Recognition of a Ruminobacter acyl-CoA thioester hydrolase by a minibinder

The target was an acyl-CoA thioester hydrolase from Ruminobacter. Its binding site comprised a β-strand, the loop following it, and a neighboring patch where another loop led into a helix.

Target sequence: MSHLYTFESHQKVQFYDCDPMGVVWHGNYLKYLEVARGEFLDFIGYGYRRIRDDGNFFPIVDERMKYLHSLRLGDEFTVVVYLDEYVNRLVHSFEIIRDGEICVKAKTVQVCLPVSGSELSFFMPQGFVNAVEALPGVSEKAGA

Starting binder, 64 residues: SKYTIEEIMEKYDLTVWFDSNGNPVDVELELKDGSGLIDIDEYFEAEESFAEYLREQGFEVKVQ

The two are predicted to dock like this:
């Protein structure tokens, strides 16, 4: 699998993430992805505040989670964010890794919805595309 | 439900698709051993157990 860019978010299971047996509730993994993606977008200088300030919303239109192994209270883990597409849609793949073991795989698709409109844009905002292409190697891998 | 989440995950990898509101709309169980030899009754009981587990977390689970 060839990804355009890789970003890592280091997180830890909190007691309020867990069921009474100390196992992370499966619904709480969505939060770990959201945190990691937000960190990545902030890192490239085009976080959710700038998305909003530029007049856009990036709704998630597709989300899939594959649960391989449970995380437990106190586990430290890495959410690896893979950038897969950024021009028409924003597509990320994710792996949640604990001690070298892949515990979760996921994929999200986001689109651009201008705040003042009711129609989805065919393209991500040009400012966003420019910010992504400023990352080392991204435009070369995308075949630009 | 018939199976606990730990019993289900001992045998299966679990995939969930979510709608734009964050609700599960489909689930798939895949045997960890790669055999593909599924006991149909066991599979449906495990799927229902997982759906119930998700409902315990407050999700509106639309899986049939």
């Amino acid at each position: 699998m060839s990804h355009l860019y890789t970003f890592e978010s280091h997180q830890k299971v909190q007691f309020y993430d867990c069921d009474p047996m100390g196992v992370v509730w499966h619904g709480n993994y969505l939060k770990y992805l959201e945190v990691a993606r937000g960190e990545f977008l902030d890192f490239i200088g085009y976080g959710y505040r700038r998305i909003r300030d530029d007049g856009n919303f990036f709704p998630i239109v597709d989300e899939r989670m594959k649960y391989l192994h449970s995380l437990r209270l106190g586990d430290e883990f890495t959410v690896v964010v893979y950038l897969d597409e950024y021009v028409n849609r924003l597509v990320h793949s994710f792996e949640i890794i604990r001690d070298g073991e892949i515990c979760v795989k996921a994929k999200t698709v986001q689109v651009c919805l201008p705040v003042s409109g009711s129609e989805l844009s065919f393209f991500m905002p040009q400012g966003f595309v420019n910010a992504v292409e400023a990352l080392p190697g991204v435009s070369e891998k995308a075949g630009a | 439900s018939k199976y606990t989440i730990e019993e289900i995950m001992e045998k299966y990898d679990l995939t969930v698709w979510f709608d734009s509101n964050g609700n599960p709309v489909d689930v798939e169980l895949e045997l960890k051993d790669g055999s593909g030899l599924i006991d149909i009754d066991e599979y449906f009981e495990a799927e229902e157990s997982f759906a119930e587990y998700l409902r315990e977390q407050g999700f509106e689970v639309k899986v049939q």

The binder's first strand paired with the target strand running from Glu63 to Tyr67. Its first helix reached target His26 and the stretch from Tyr67 to Arg72, while its second helix faced target Trp25, His26 and Gly27. Every structure and effect described here was computed by prediction, not measured. Each variant was built on and compared with the working design, the best obtained up to that point.

1. Y53F/Q57A removed two polar groups from the binder's second helix. Tyr53 had rested on target Trp25 and His26 and hydrogen-bonded to the His26 side chain and backbone. Gln57 had touched Trp25 and hydrogen-bonded to the target backbone at His26 and Gly27. The predicted effect was strongly unfavorable. The binder could not be placed reliably, perhaps because those hydrogen bonds had helped to position the helix.

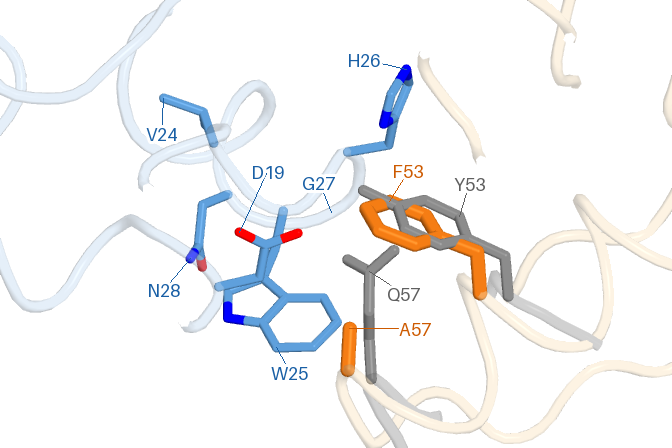
Y53F/Q57A beside target Trp25, His26 and Gly27, with old side chains in gray, new ones in orange and target residues in blue. Throughout, dashed lines are the polar contacts of just the one model drawn; the text counts only contacts that most of the models share.

2. Q57L changed only the binder glutamine that met target Trp25, His26 and Gly27. Under this variant, interaction with the target was predicted to be heavily disfavored, and no dependable arrangement emerged. Leucine approximates glutamine in size, but its side chain cannot hydrogen-bond, so the amide was probably the important feature.

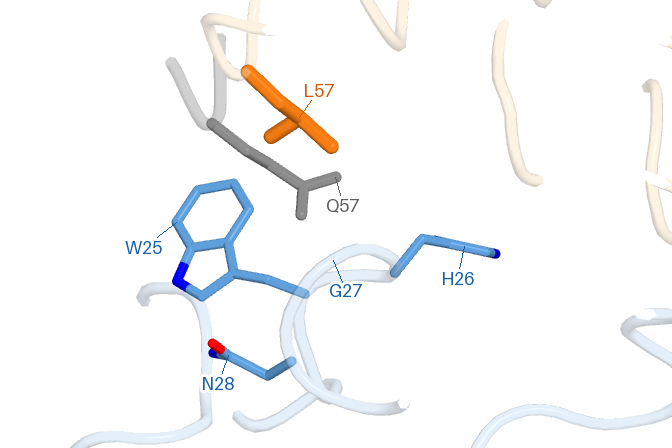
Q57L near target Trp25, His26, Gly27 and Asn28.

3. K32E reversed the charge of a binder loop residue that had hydrogen-bonded to the backbone of target Leu68. When it was modeled, the complex was greatly destabilized and its geometry became uncertain. A likely reason was that lysine can donate a hydrogen bond to a backbone carbonyl, whereas glutamate cannot.

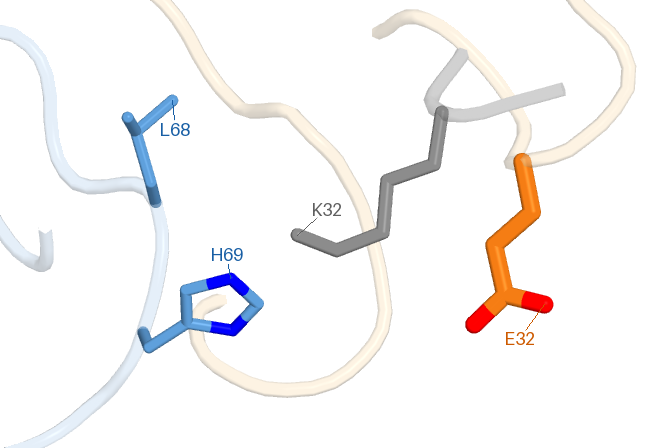
K32E, overlaid on the earlier design's pose, with target Leu68 and His69.

4. Y53F, now alone, removed the hydroxyl from the binder ring that lay against target Trp25 and hydrogen-bonded to His26. The model suggested that this hindered recognition, though less severely than Y53F/Q57A, and the starting sequence remained the working design. The binder's placement was again unclear. The comparison implied that both the Tyr53 hydroxyl and the Gln57 side chain contributed.

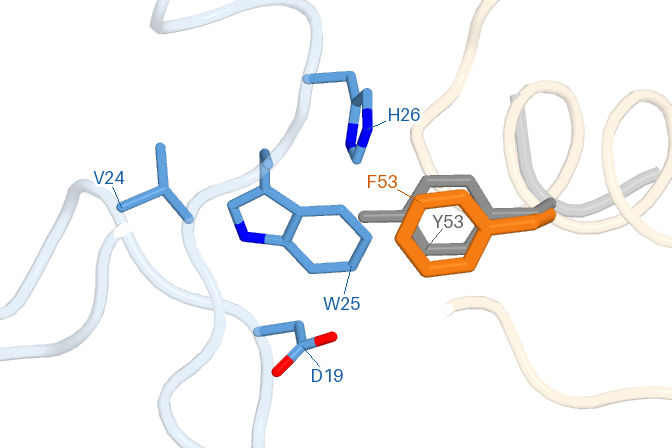
Y53F with target Asp19, Val24, Trp25 and His26.

5. L14A/F59L shrank two binder side chains. Leu14, in the first strand, had packed against target Tyr67 and paired with its backbone, while loop residue Phe59 had touched target Gly27. The prediction was favorable, and this became the working design. Ala14 kept both interactions, and Leu59 only grazed Gly27. Binder Tyr53 shifted its hydrogen bonding from target His26 to Asp19, binder Glu56 gained contact with target Trp25, and binder Met9 lost contact with target His69. Reduced bulk may have let the second helix resettle, but neither mutation could be credited alone.

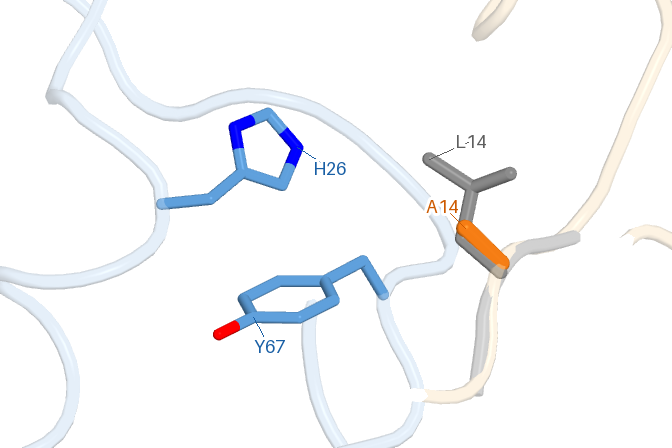
L14A with target His26 and Tyr67.

6. V16P/E56A altered binder Val16, which had paired with the backbone of target Met65 and touched Tyr67, and binder Glu56, which had leaned on target Trp25. Interaction was predicted to be strongly disfavored, with no well-defined complex. Proline lacks the backbone NH used in strand pairing, a plausible cause, although the shortening of Glu56 may have shared in the loss.

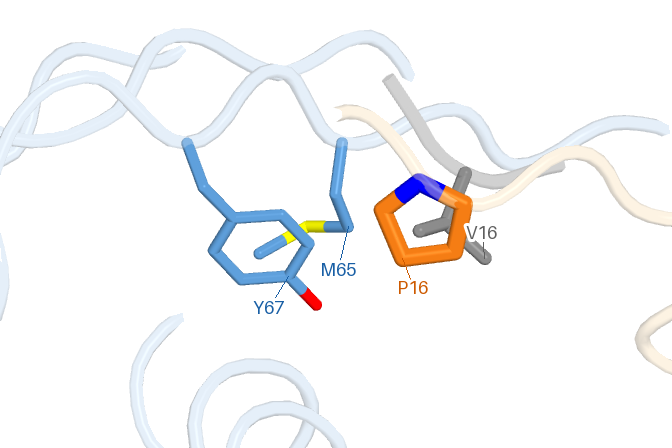
V16P, overlaid on the earlier design's pose, with target Met65 and Tyr67.

7. M9V/E56T put a β-branched residue in each binder helix. Met9 had spanned target His26, Tyr67 and Leu68, and Glu56 had met target Trp25. When the pair was modeled, the complex was severely destabilized, and its contacts could not be assigned. Both replacements are shorter and less suited to helices, so either reach or helix stability may have suffered.

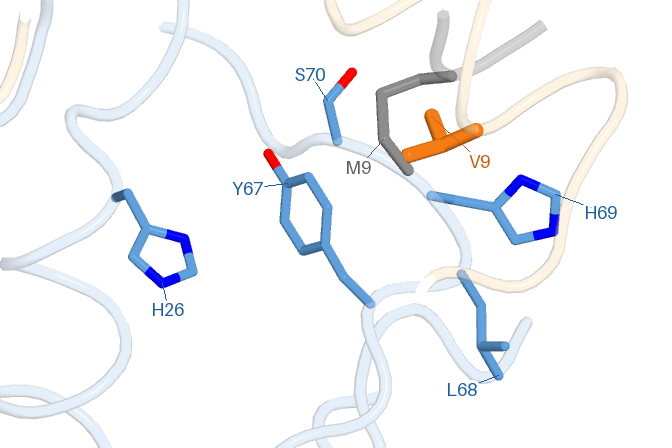
M9V among target His26, Tyr67, Leu68 and His69.

8. A14F/T15Y placed aromatic rings side by side on the binder's first strand, where Ala14 had paired with and touched target Tyr67 and Thr15 had contacted target Arg64. The computed effect was highly unfavorable. No convincing binding mode was found, possibly because one or both rings crowded the paired strands.

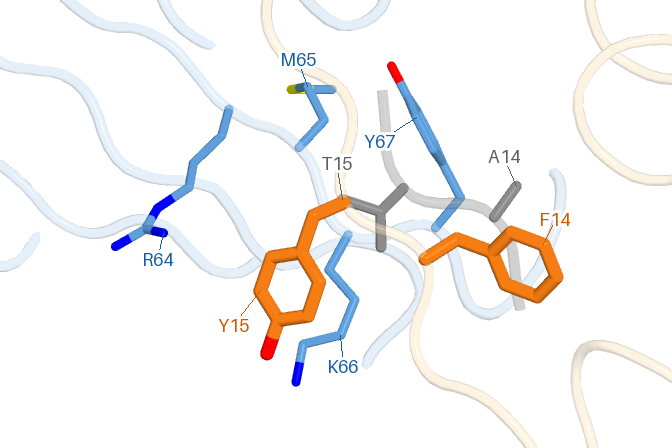
A14F/T15Y along target Arg64, Met65, Lys66 and Tyr67.

9. I5V/G22V/F50Y changed both binder helices and a loop. Ile5 and Phe50 had packed against target His26, while Gly22 had scarcely reached target Leu30. The model suggested enhanced recognition, and all three mutations entered the working design. Val5 largely withdrew from His26, Val22 settled against Leu30, and Tyr50 added a hydrogen bond to His26 while keeping its packing. Binder Tyr53 left target Asp19 and regained its bond to the His26 backbone. The added nonpolar contact and hydrogen bonds probably helped, though their shares were not separated.

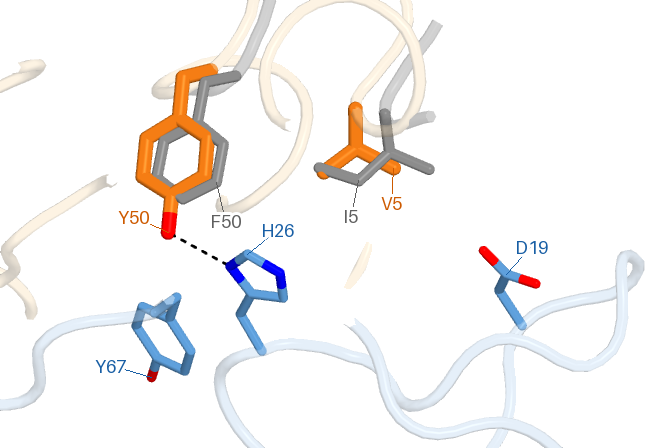
F50Y and I5V with target Asp19, His26 and Tyr67.

10. F18L/Y53F modified two binder aromatics. Phe18, in the first strand, had lain against target Leu30, Glu63 and Met65 and paired with the Glu63 backbone. Tyr53 had covered target Trp25 and His26 and bonded to the His26 backbone. Under this variant, interaction was predicted to be sharply disfavored, and the binder's position was unresolved. Losing the hydroxyl had been costly before, and leucine may also have covered less of the nonpolar surface.

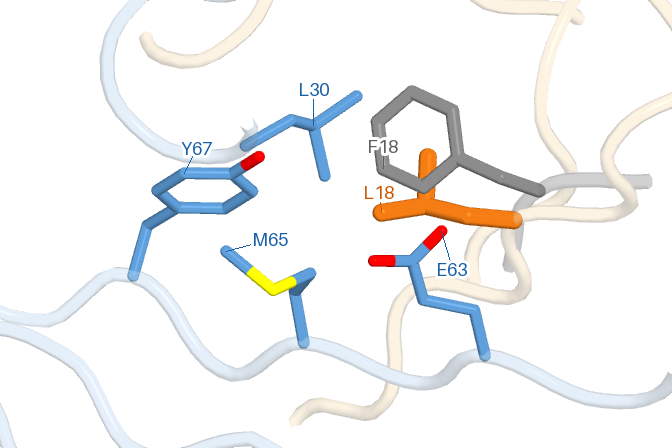
F18L with target Leu30, Glu63, Met65 and Tyr67.

11. A14I enlarged the binder alanine that touched target Tyr67 and paired with its backbone. When it was modeled, the complex was stabilized, and Ile14 joined the working design. Both Tyr67 interactions persisted, while binder Met9 exchanged contact with target His26 for His69. The contacts alone did not explain the gain, but isoleucine's preference for strands and its larger nonpolar surface may have done so.

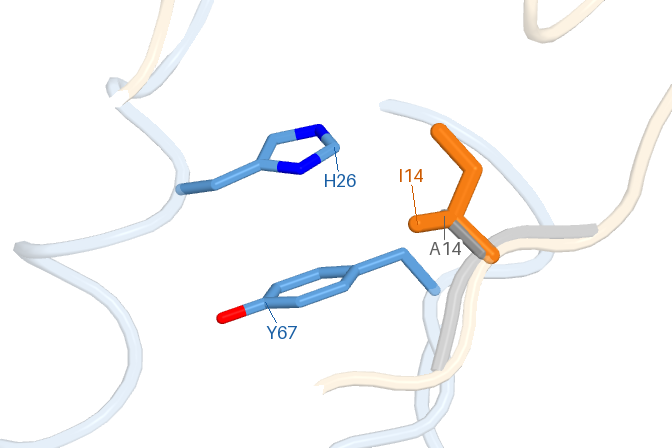
A14I with target His26 and Tyr67.

12. Y53W enlarged the binder ring that sat on target Trp25 and His26 and bonded to the His26 backbone. The model suggested that it greatly hindered recognition. Trp53 packed against target Val24, Trp25 and His26, but hydrogen-bonded to Asp19 instead. Binder Glu6 also reached target Val23, and binder Gln57 bonded to the His26 backbone. Additional contacts thus did not ensure improvement. The indole may have fitted less well than the smaller, hydroxyl-bearing ring.

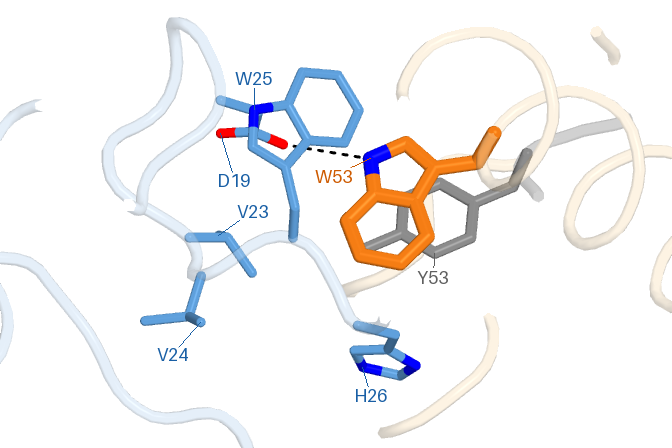
Y53W among target Asp19, Val23, Val24, Trp25 and His26.

13. W17E/F18K/K32V replaced binder Trp17, which had lain on target Arg64; binder Phe18, which had covered target Leu30 and Met65 and paired with Glu63; and binder Lys32, which had bonded to the target Leu68 backbone. The prediction was very unfavorable and gave no trustworthy complex. Any attraction between Glu17 and Arg64 was presumably outweighed by lost aromatic packing, a charge beside nonpolar residues, or the missing loop hydrogen bond.

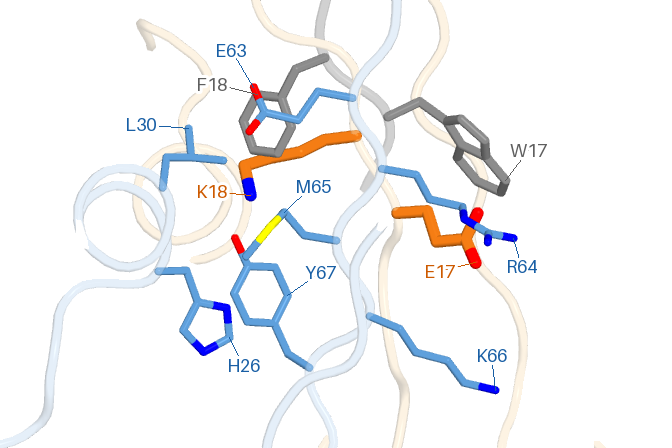
F18K and W17E, overlaid on the earlier design's pose, with target Leu30, Glu63, Arg64 and Met65.

14. E30D/Y50H/Y53M shortened Glu30, in the binder's second strand, which had formed a salt bridge with target Lys66. It also replaced both binder tyrosines that had packed against and hydrogen-bonded to target His26. Interaction was predicted to be strongly disfavored, and the docking was uncertain. Aspartate may have fallen short of Lys66, or the contacts around His26 may have come apart.

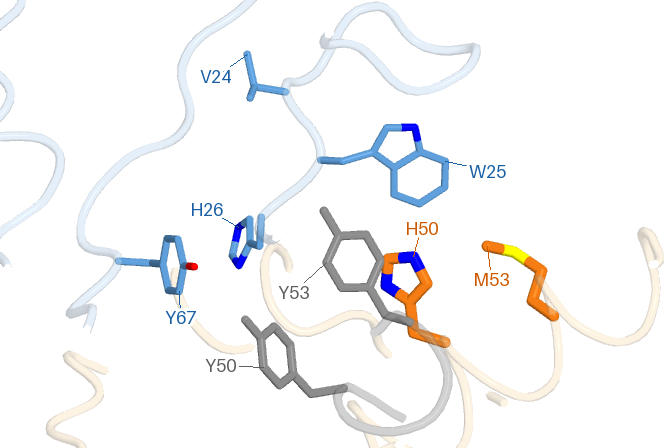
Y53M and Y50H, overlaid on the earlier design's pose, with target Val24, Trp25, His26 and Tyr67.

15. T15E/E56L introduced an acid where binder Thr15 had touched target Arg64, and removed one where binder Glu56 had touched target Trp25. When these were modeled, the complex was greatly destabilized. Glutamate near arginine and leucine near tryptophan both looked complementary, and without a reliable structure the loss remained unexplained.

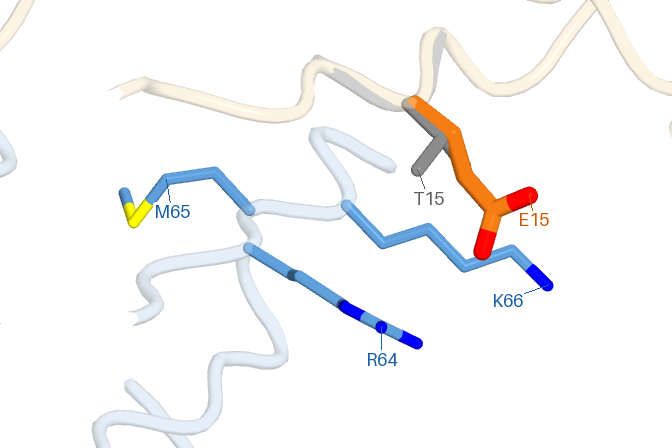
T15E with target Arg64, Met65 and Lys66.

16. D13I/L59K changed binder Asp13, a first-strand residue lying against target Lys66 and Leu68, and binder Leu59, which had brushed target Gly27. The model suggested much poorer recognition. Ile13 retained only Leu68, and Lys59 found no consistent partner. Binder Thr15 gained contact with Lys66, but binder Glu30 lost its salt bridge to that lysine, and binder Glu56 left target Trp25. Weakening the acidic surroundings of Lys66 was a plausible cause, though Lys59 could also have contributed.

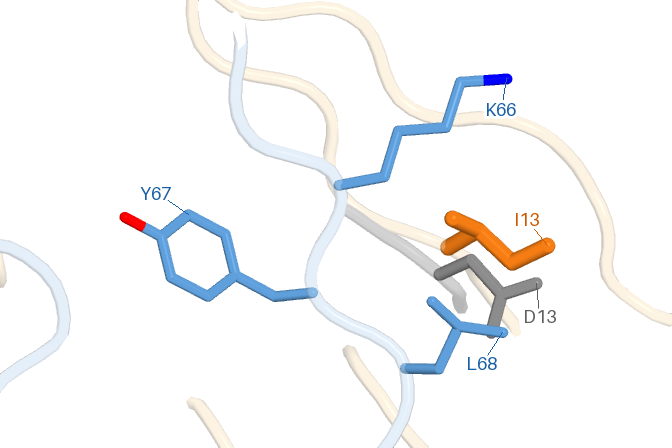
D13I with target Lys66, Tyr67 and Leu68.

17. M9E/E30A/Q57R altered charge at three binder positions. Met9 had packed against target Tyr67, Leu68 and His69, Glu30 had bridged to target Lys66, and Gln57 had touched target Trp25 and Gly27 and bonded to the Gly27 backbone. The computed effect was strongly unfavorable, leaving no credible orientation. A partly buried carboxylate, a missing salt bridge and an oversized replacement for the amide could each have played a part.

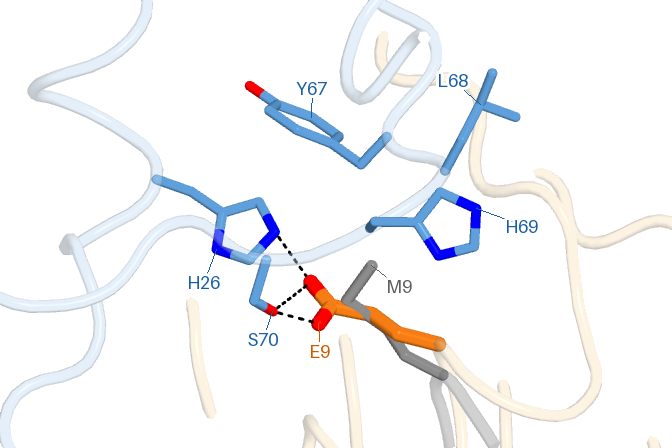
M9E among target His26, Tyr67, Leu68 and His69.

The best design overall was variant 11, which differed from the start by I5V/L14I/G22V/F50Y/F59L. It was predicted to be far better than the starting binder, and its interface was modeled with confidence.

Final sequence: SKYTVEEIMEKYDITVWFDSNVNPVDVELELKDGSGLIDIDEYFEAEESYAEYLREQGLEVKVQ

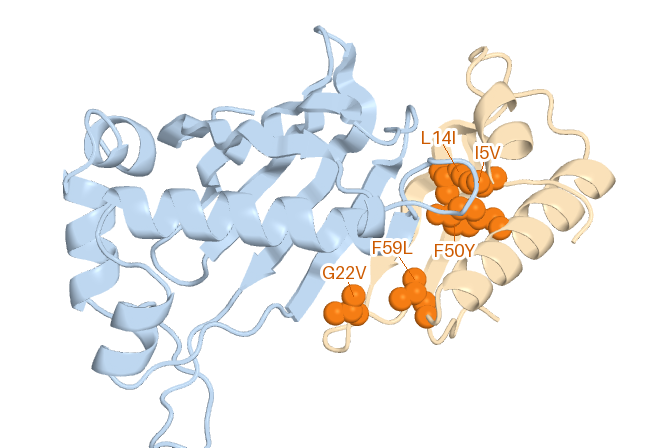
The whole final complex, with the target in pale blue, the binder in pale orange and side chains that differ from the start as orange spheres.

Against this target, the predictions favored a binder strand whose positions 14, 16 and 18 paired with the backbones of target Tyr67, Met65 and Glu63. Its preferred side chains were nonpolar: β-branched Ile14 and Val16 against target Tyr67, and aromatic Phe18 over target Leu30 and Met65, with loop residue Val22 also on Leu30. Around target Trp25, His26 and Gly27, they favored binder side chains that could both pack and hydrogen-bond. Single mutations supported Tyr53 and Gln57 there, as they did Lys32 at the target Leu68 backbone. Evidence for binder Val16, Phe18, Val22 and Tyr50, for the long Met9 side chain, and for acidic Asp13 and Glu30 beside target Lys66 came only from combined mutations.

The predictions argued against phenylalanine or tryptophan at binder position 53, leucine at 57 and glutamate at 32. Less directly, they also argued against proline in the pairing strand, adjacent aromatic rings at 14 and 15, charges at 9 or 18, and replacing Glu56 or the acids that met target Lys66.